User: What is the target, and where is its binding site?

Target sequence: MHRTEISVLNTDTKKNLKKKINNIEMTVNNRSGNKKVTLVNNLELYGVDVLKFSKECQHGVAASTTINDIPNAQNRQVQIQGSQVPFVYKLLTDQYKIPAKFIRGHETYIKKQKK

Starting minibinder: MTIKEIKELFKKLPSEEAKEGFMNLFWDFQDDIEDGDPKKIKKAKKSFEKLFDNFKKLAEKEQS

Computed backbone of the complex, before any changes:
Amino acid sequence: MHRTEISVLNTDTKKNLKKKINNIEMTVNNRSGNKKVTLVNNLELYGVDVLKFSKECQHGVAASTTINDIPNAQNRQVQIQGSQVPFVYKLLTDQYKIPAKFIRGHETYIKKQKK
Amino acid sequence: MTIKEIKELFKKLPSEEAKEGFMNLFWDFQDDIEDGDPKKIKKAKKSFEKLFDNFKKLAEKEQS
Repeated sequence: MHRTEISVLNTDTKKNLKKKINNIEMTVNNRSGNKKVTLVNNLELYGVDVLKFSKECQHGVAASTTINDIPNAQNRQVQIQGSQVPFVYKLLTDQYKIPAKFIRGHETYIKKQKK
Repeated sequence: MTIKEIKELFKKLPSEEAKEGFMNLFWDFQDDIEDGDPKKIKKAKKSFEKLFDNFKKLAEKEQS
């Protein structure tokens, strides 16, 4: 009999803990000169298969992708050539159904575009 | 999917961080259900079914 799950599903305690968990983060960095890359962190924490996600980005924006290892192997980073935040945001919210409240970096990108 | 299926998937998740992420998404789903708005409930059920499937595929790859 597996009673441990009942204690883990206790919503009062777990709701307090969930506010400390890392969000998916999207960052655009300059690579060299005016070349940009998009970095996406914490995908695996939200059930995203990074190999599949990388392929979807590669085909969707016709750009190179790389999977970077980060300490603690379950938290790999996906690197996409170019400034791809709008595509990544739409992919995560529309296809992966991850609520926007768990995704960071879209507001920072929008602020940059508005000047 | 059923509560039994949700509990079984939770046990199979590959890390404590994935378990916490799954529980955050489950609690967000429950909050939408408890709101009672029919449009939110319908959307929440569709969204959580997709999220459940995503985590299930991830857990199956890590188990094999």

Reply: The target is eukaryotic translation initiation factor 2D from Schizaphis graminum, possibly a single domain of it. Its site spans helices and loops, mixing nonpolar and aromatic residues (L9, I21, L45, Y46, P99, F102) with charged ones (D49, K97, K101). All structures and binding outcomes here are computed predictions, not measurements.

User: The 64-residue starting binder is our incumbent, the best design so far. What does L51→Y in its helix 3 do?

Reply: It is predicted to be strongly deleterious. Leucine rests against target K97 and I98, whereas the tyrosine variant cannot be placed reliably. The larger ring may not fit there.

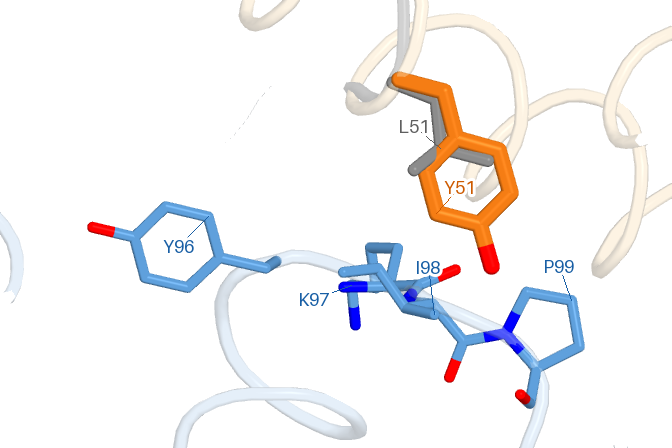
L51→Y overlaid on the earlier pose, with the old side chain gray, the new one orange, and target Y96, K97, I98 and P99 blue. Dashes in these pictures mark polar contacts in a single prediction; only those that persist from model to model count as bonds in the text.

User: What about K7→M in helix 1 with D31→N in helix 2?

Reply: The pair is predicted to be neutral, so the incumbent stays. Binder K7 only grazes target L9, and neither M7 nor either residue at position 31 makes a lasting contact.

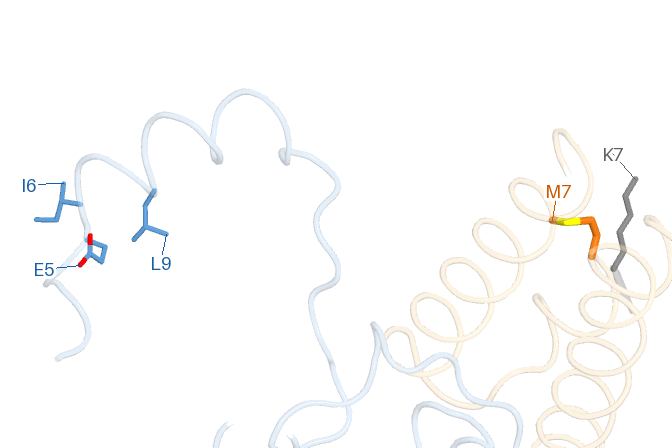
K7→M with target E5, I6 and L9.

User: And N54→Y in helix 3?

Reply: The prediction is strongly deleterious. Asparagine lightly touches target G47 and Y96, and tyrosine leaves the binding mode uncertain, perhaps because there is little room for a ring.

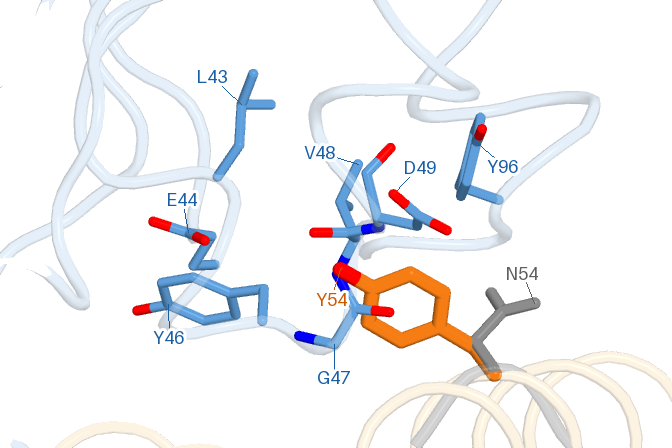
N54→Y overlaid on the earlier pose, with target L43, E44, Y46, G47, V48, D49 and Y96.

User: How does the loop substitution S15→H fare?

Reply: It is predicted to be beneficial, and this variant becomes the incumbent. Serine lies against target Q74, while histidine has no stable partner in this model. The binder shifts and its F10 meets target L9, so the benefit may be indirect.

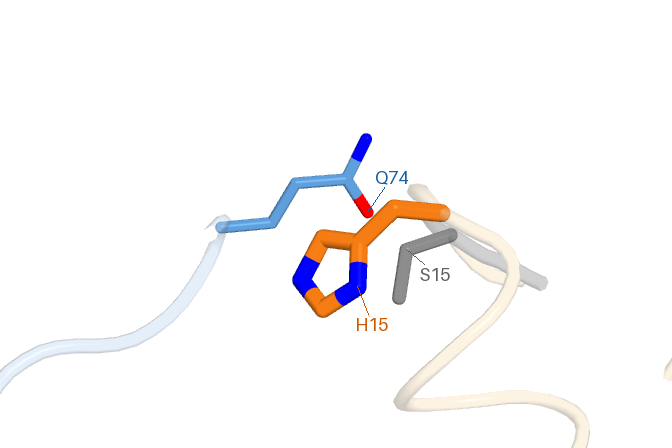
S15→H with target Q74.

User: What happens with D28→L in helix 2?

Reply: The predicted effect is neutral, and D28 stays. Leucine gives up the salt bridge to target K101 but still meets target F102. As the pose moves, binder H15 reaches target E44 and binder F10 leaves target L9. Nonpolar packing may offset the lost charge pair.

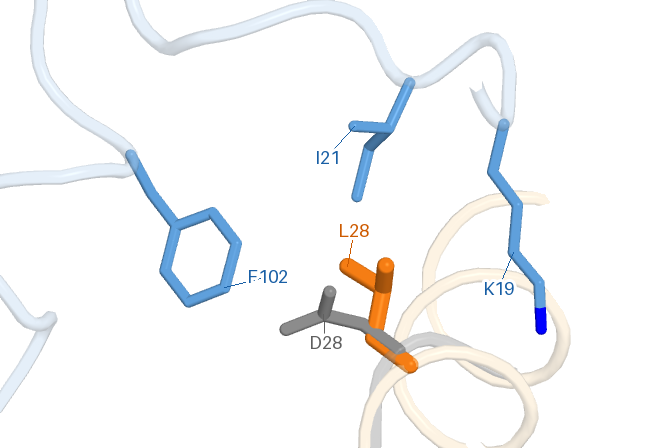
D28→L with target K19, I21 and F102, the old binder overlaid on the new pose.

User: And F55→V in helix 3?

Reply: This is predicted to be strongly deleterious. Phenylalanine covers target L45, Y46 and G47, and with valine no dependable pose emerges. A short side chain probably cannot span that patch.

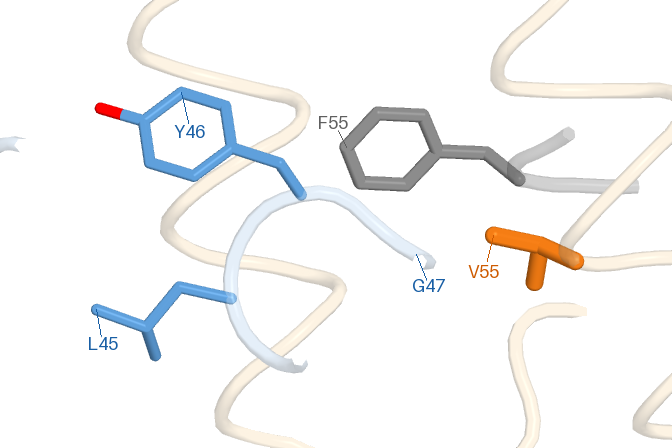
F55→V with target L45, Y46 and G47.

User: Back at binder position 51, what about L51→I?

Reply: Predicted to be beneficial, it joins H15 in the incumbent. Contact moves from target I98 to K97, and binder F10 loses target L9. Isoleucine keeps leucine's size and nonpolar character, so its different branching may suit this spot.

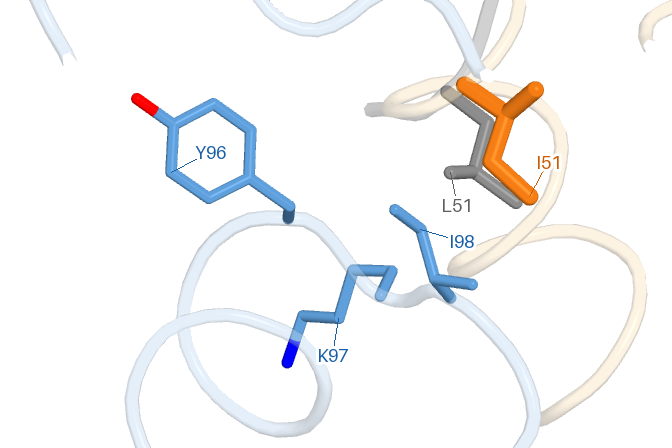
L51→I with target Y96, K97 and I98.

User: How does L25→M in helix 2 compare?

Reply: It is predicted to be strongly deleterious. Both side chains meet target Y46, P99 and F102, so the local contacts do not explain it. Binder N54 gains a hydrogen bond to the target Y96 backbone, but binder H15 loses target Q74 and binder L58 loses target G47.

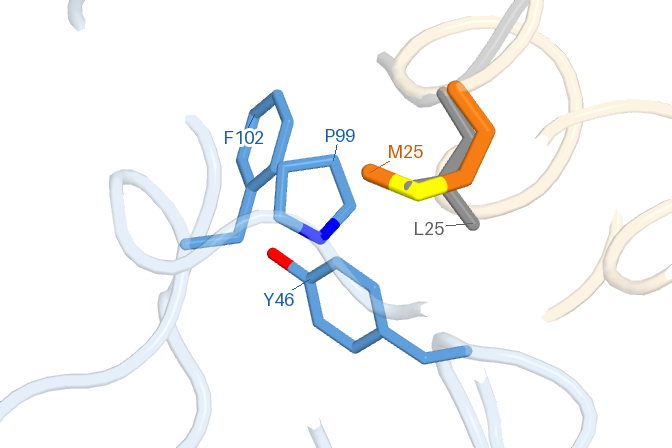
L25→M with target Y46, P99 and F102.

User: What does K50→R in helix 3 do?

Reply: The prediction is deleterious. Either residue lies against target K97, but the binder shifts. Its H15 loses target Q74, and its E17 trades target L45 for Q74. New contacts with target P99 and Y96 apparently do not compensate.

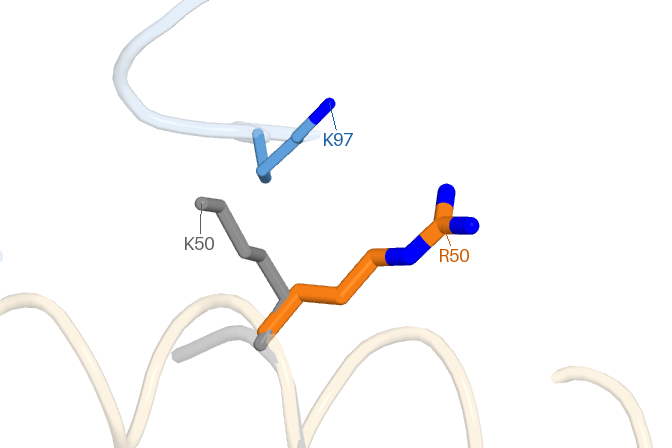
K50→R with target K97, the old binder overlaid on the new pose.

User: What about G21→D in helix 2 with N54→D in helix 3?

Reply: Together they are predicted to be strongly deleterious. Binder G21 skims target L45 and Y46, and binder N54 meets target G47, but the variant has no reliable placement. Burying a carboxylate could be costly, though neither substitution can be singled out.

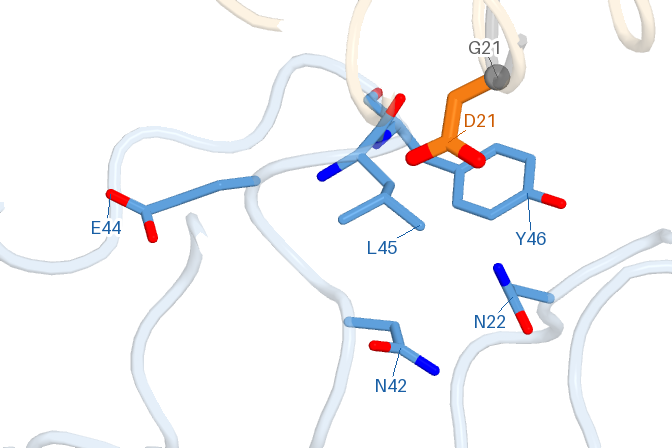
G21→D overlaid on the earlier pose, with target N22, N42, E44, L45 and Y46.

User: And Q30→E in helix 2 with S47→L in helix 3?

Reply: This pair is also predicted to be strongly deleterious. Binder Q30 has no regular partner, while binder S47 sits against target K97. The variant's pose is uncertain, and added charge, added bulk or both could be responsible.

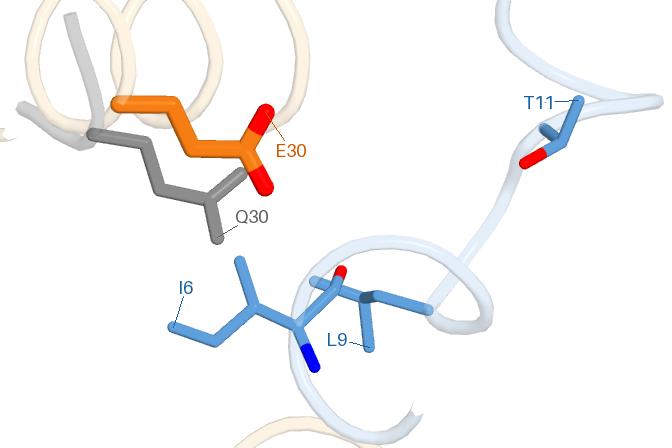
Q30→E with target I6, L9 and T11.

User: How does D28→V fare?

Reply: It is predicted to be deleterious. Valine loses the salt bridge to target K101 and only brushes target F102. Binder D32 takes over the bridge in a shifted pose, but binder N24 and L25 lose target F102 and P99, respectively. Since leucine is tolerated here, valine's shape seems a likelier cause than lost charge.

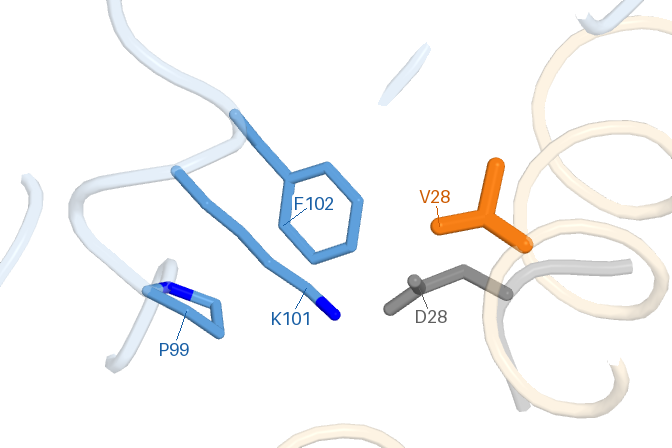
D28→V with target P99, K101 and F102.

User: What about I3→L in helix 1?

Reply: Neutral is the prediction, and I3 stays. Neither residue consistently reaches the target, although binder H15 loses its hydrogen bond to target Q74.

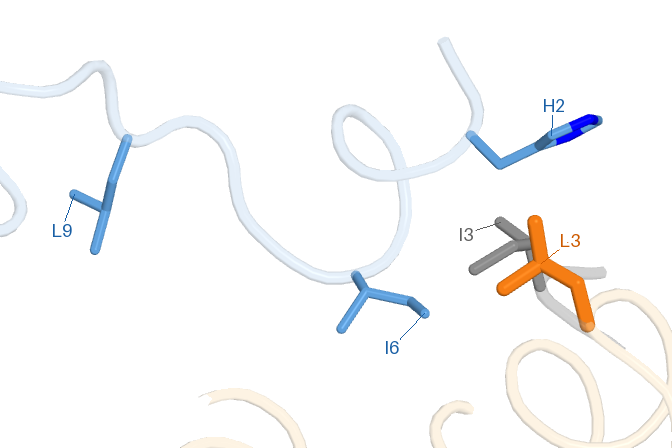
I3→L with target H2, I6 and L9.

User: And F26→L in helix 2?

Reply: That substitution is predicted to be strongly deleterious. Phenylalanine reaches target L9, and leucine does not. The binder repositions, its E17 gaining hydrogen bonds to the backbone of target Q74 and N75 while its N24 and L25 lose target F102 and P99. The ring may help seat the helix.

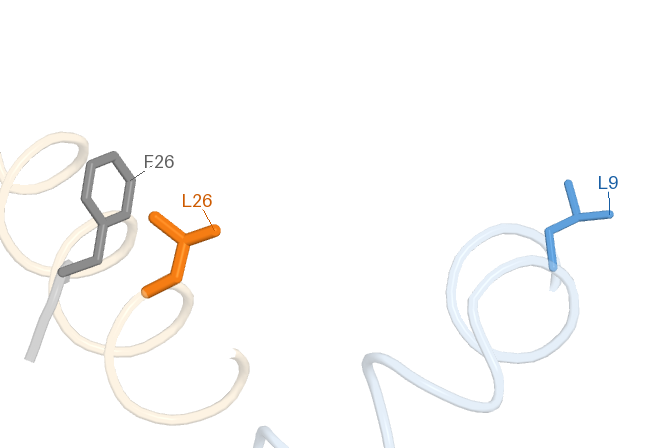
F26→L with target L9.

User: What does F26→Q do?

Reply: It too is predicted to be strongly deleterious. Glutamine touches target I6 as well as L9, but the pose moves, and binder E17 and N24 lose target L45 and F102. Merely reaching this spot seems insufficient without aromatic bulk.

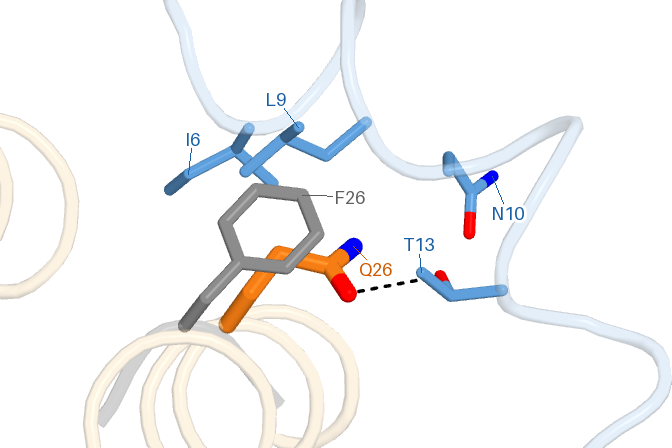
F26→Q with target I6, L9, N10 and T13, the old binder overlaid on the new pose.

User: How about N24→F in helix 2?

Reply: The predicted effect is deleterious. Phenylalanine keeps asparagine's contact with target F102 and adds target K18 and I21. However, binder L25 loses target P99, and binder D28 loses its packing against target K101. The ring may gain contacts at its neighbours' expense.

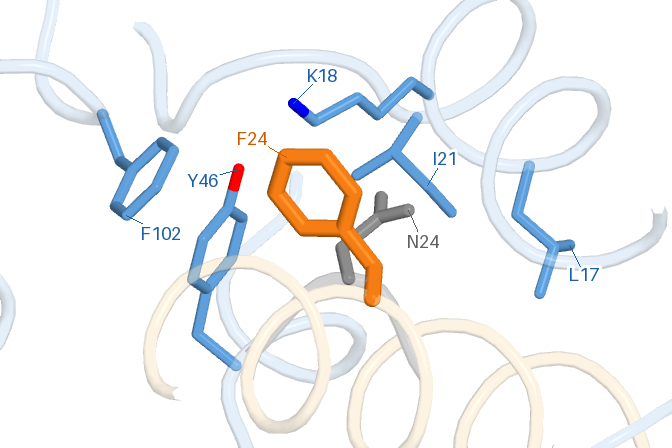
N24→F with target L17, K18, I21, Y46 and F102.

User: And H15→N in the loop?

Reply: It is predicted to be neutral, so H15 stays. Both residues touch and hydrogen-bond to target Q74, suggesting that either polar group serves.

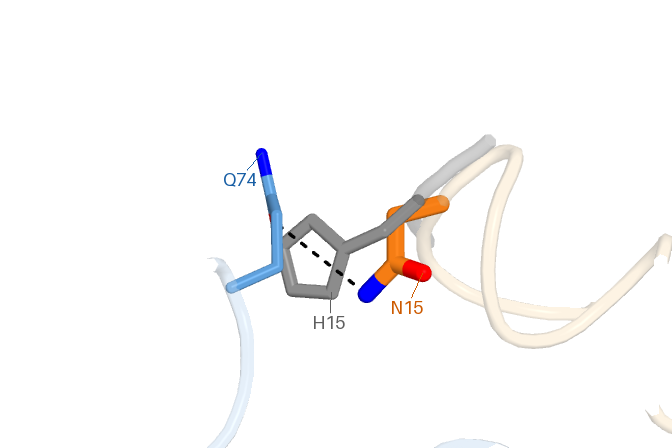
H15→N with target Q74.

User: What about A18→T with G21→V, both in helix 2?

Reply: This variant is predicted to be strongly beneficial and becomes the incumbent. Threonine, like alanine, only grazes target L45. Valine nestles against target I21, L45 and Y46, where glycine made scant contact. Binder E17 gains a hydrogen bond to target N22 and binder N24 reaches target K18, while binder L58 loses target G47. Filling a hydrophobic gap is a plausible reason, but neither substitution is tested alone.

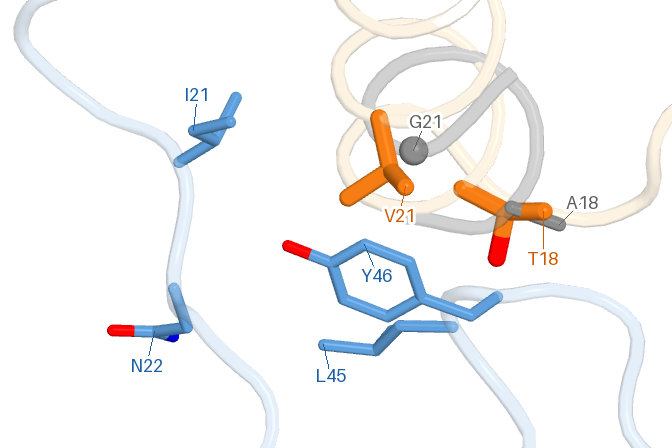
G21→V and A18→T with target I21, N22, L45 and Y46.

User: Which design is best overall?

Reply: It carries S15→H, A18→T, G21→V and L51→I: MTIKEIKELFKKLPHEETKEVFMNLFWDFQDDIEDGDPKKIKKAKKSFEKIFDNFKKLAEKEQS

Its interface is modelled with confidence, and the combined substitutions are predicted to be strongly beneficial relative to the start.

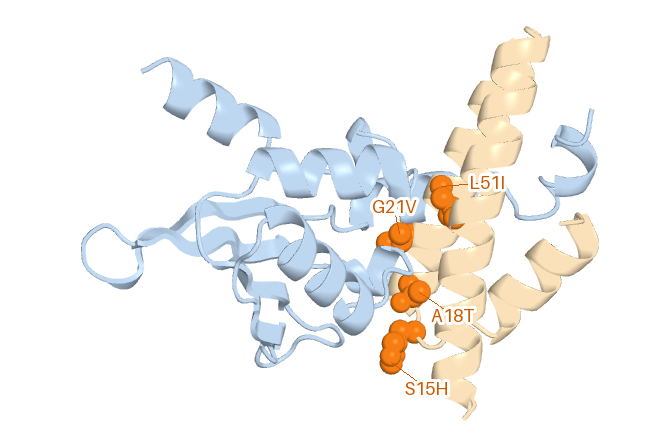
The final complex, with the target pale blue, the binder pale orange and the side chains that differ from the start as orange spheres.

User: What does this target want from a binder?

Reply: The predictions favor closely fitted nonpolar side chains on binder helices 2 and 3. These include V21, alongside T18, against target I21, L45 and Y46, leucine at 25 against target Y46, P99 and F102, and isoleucine at 51 beside target K97. They favor phenylalanine at 26, near target I6 and L9, and at 55, over target L45, Y46 and G47.

Around that core, they favor histidine or asparagine at binder position 15, facing target Q74, and keeping binder N24, K50 and N54. Binder position 28 accepts aspartate, paired with target K101, or leucine.

On the binder, they argue against aromatic rings at 24, 51 and 54, smaller residues at 26 and 55, methionine at 25, valine at 28 and arginine at 50. The pairs D21 with D54 and E30 with L47 are also predicted to be worth avoiding.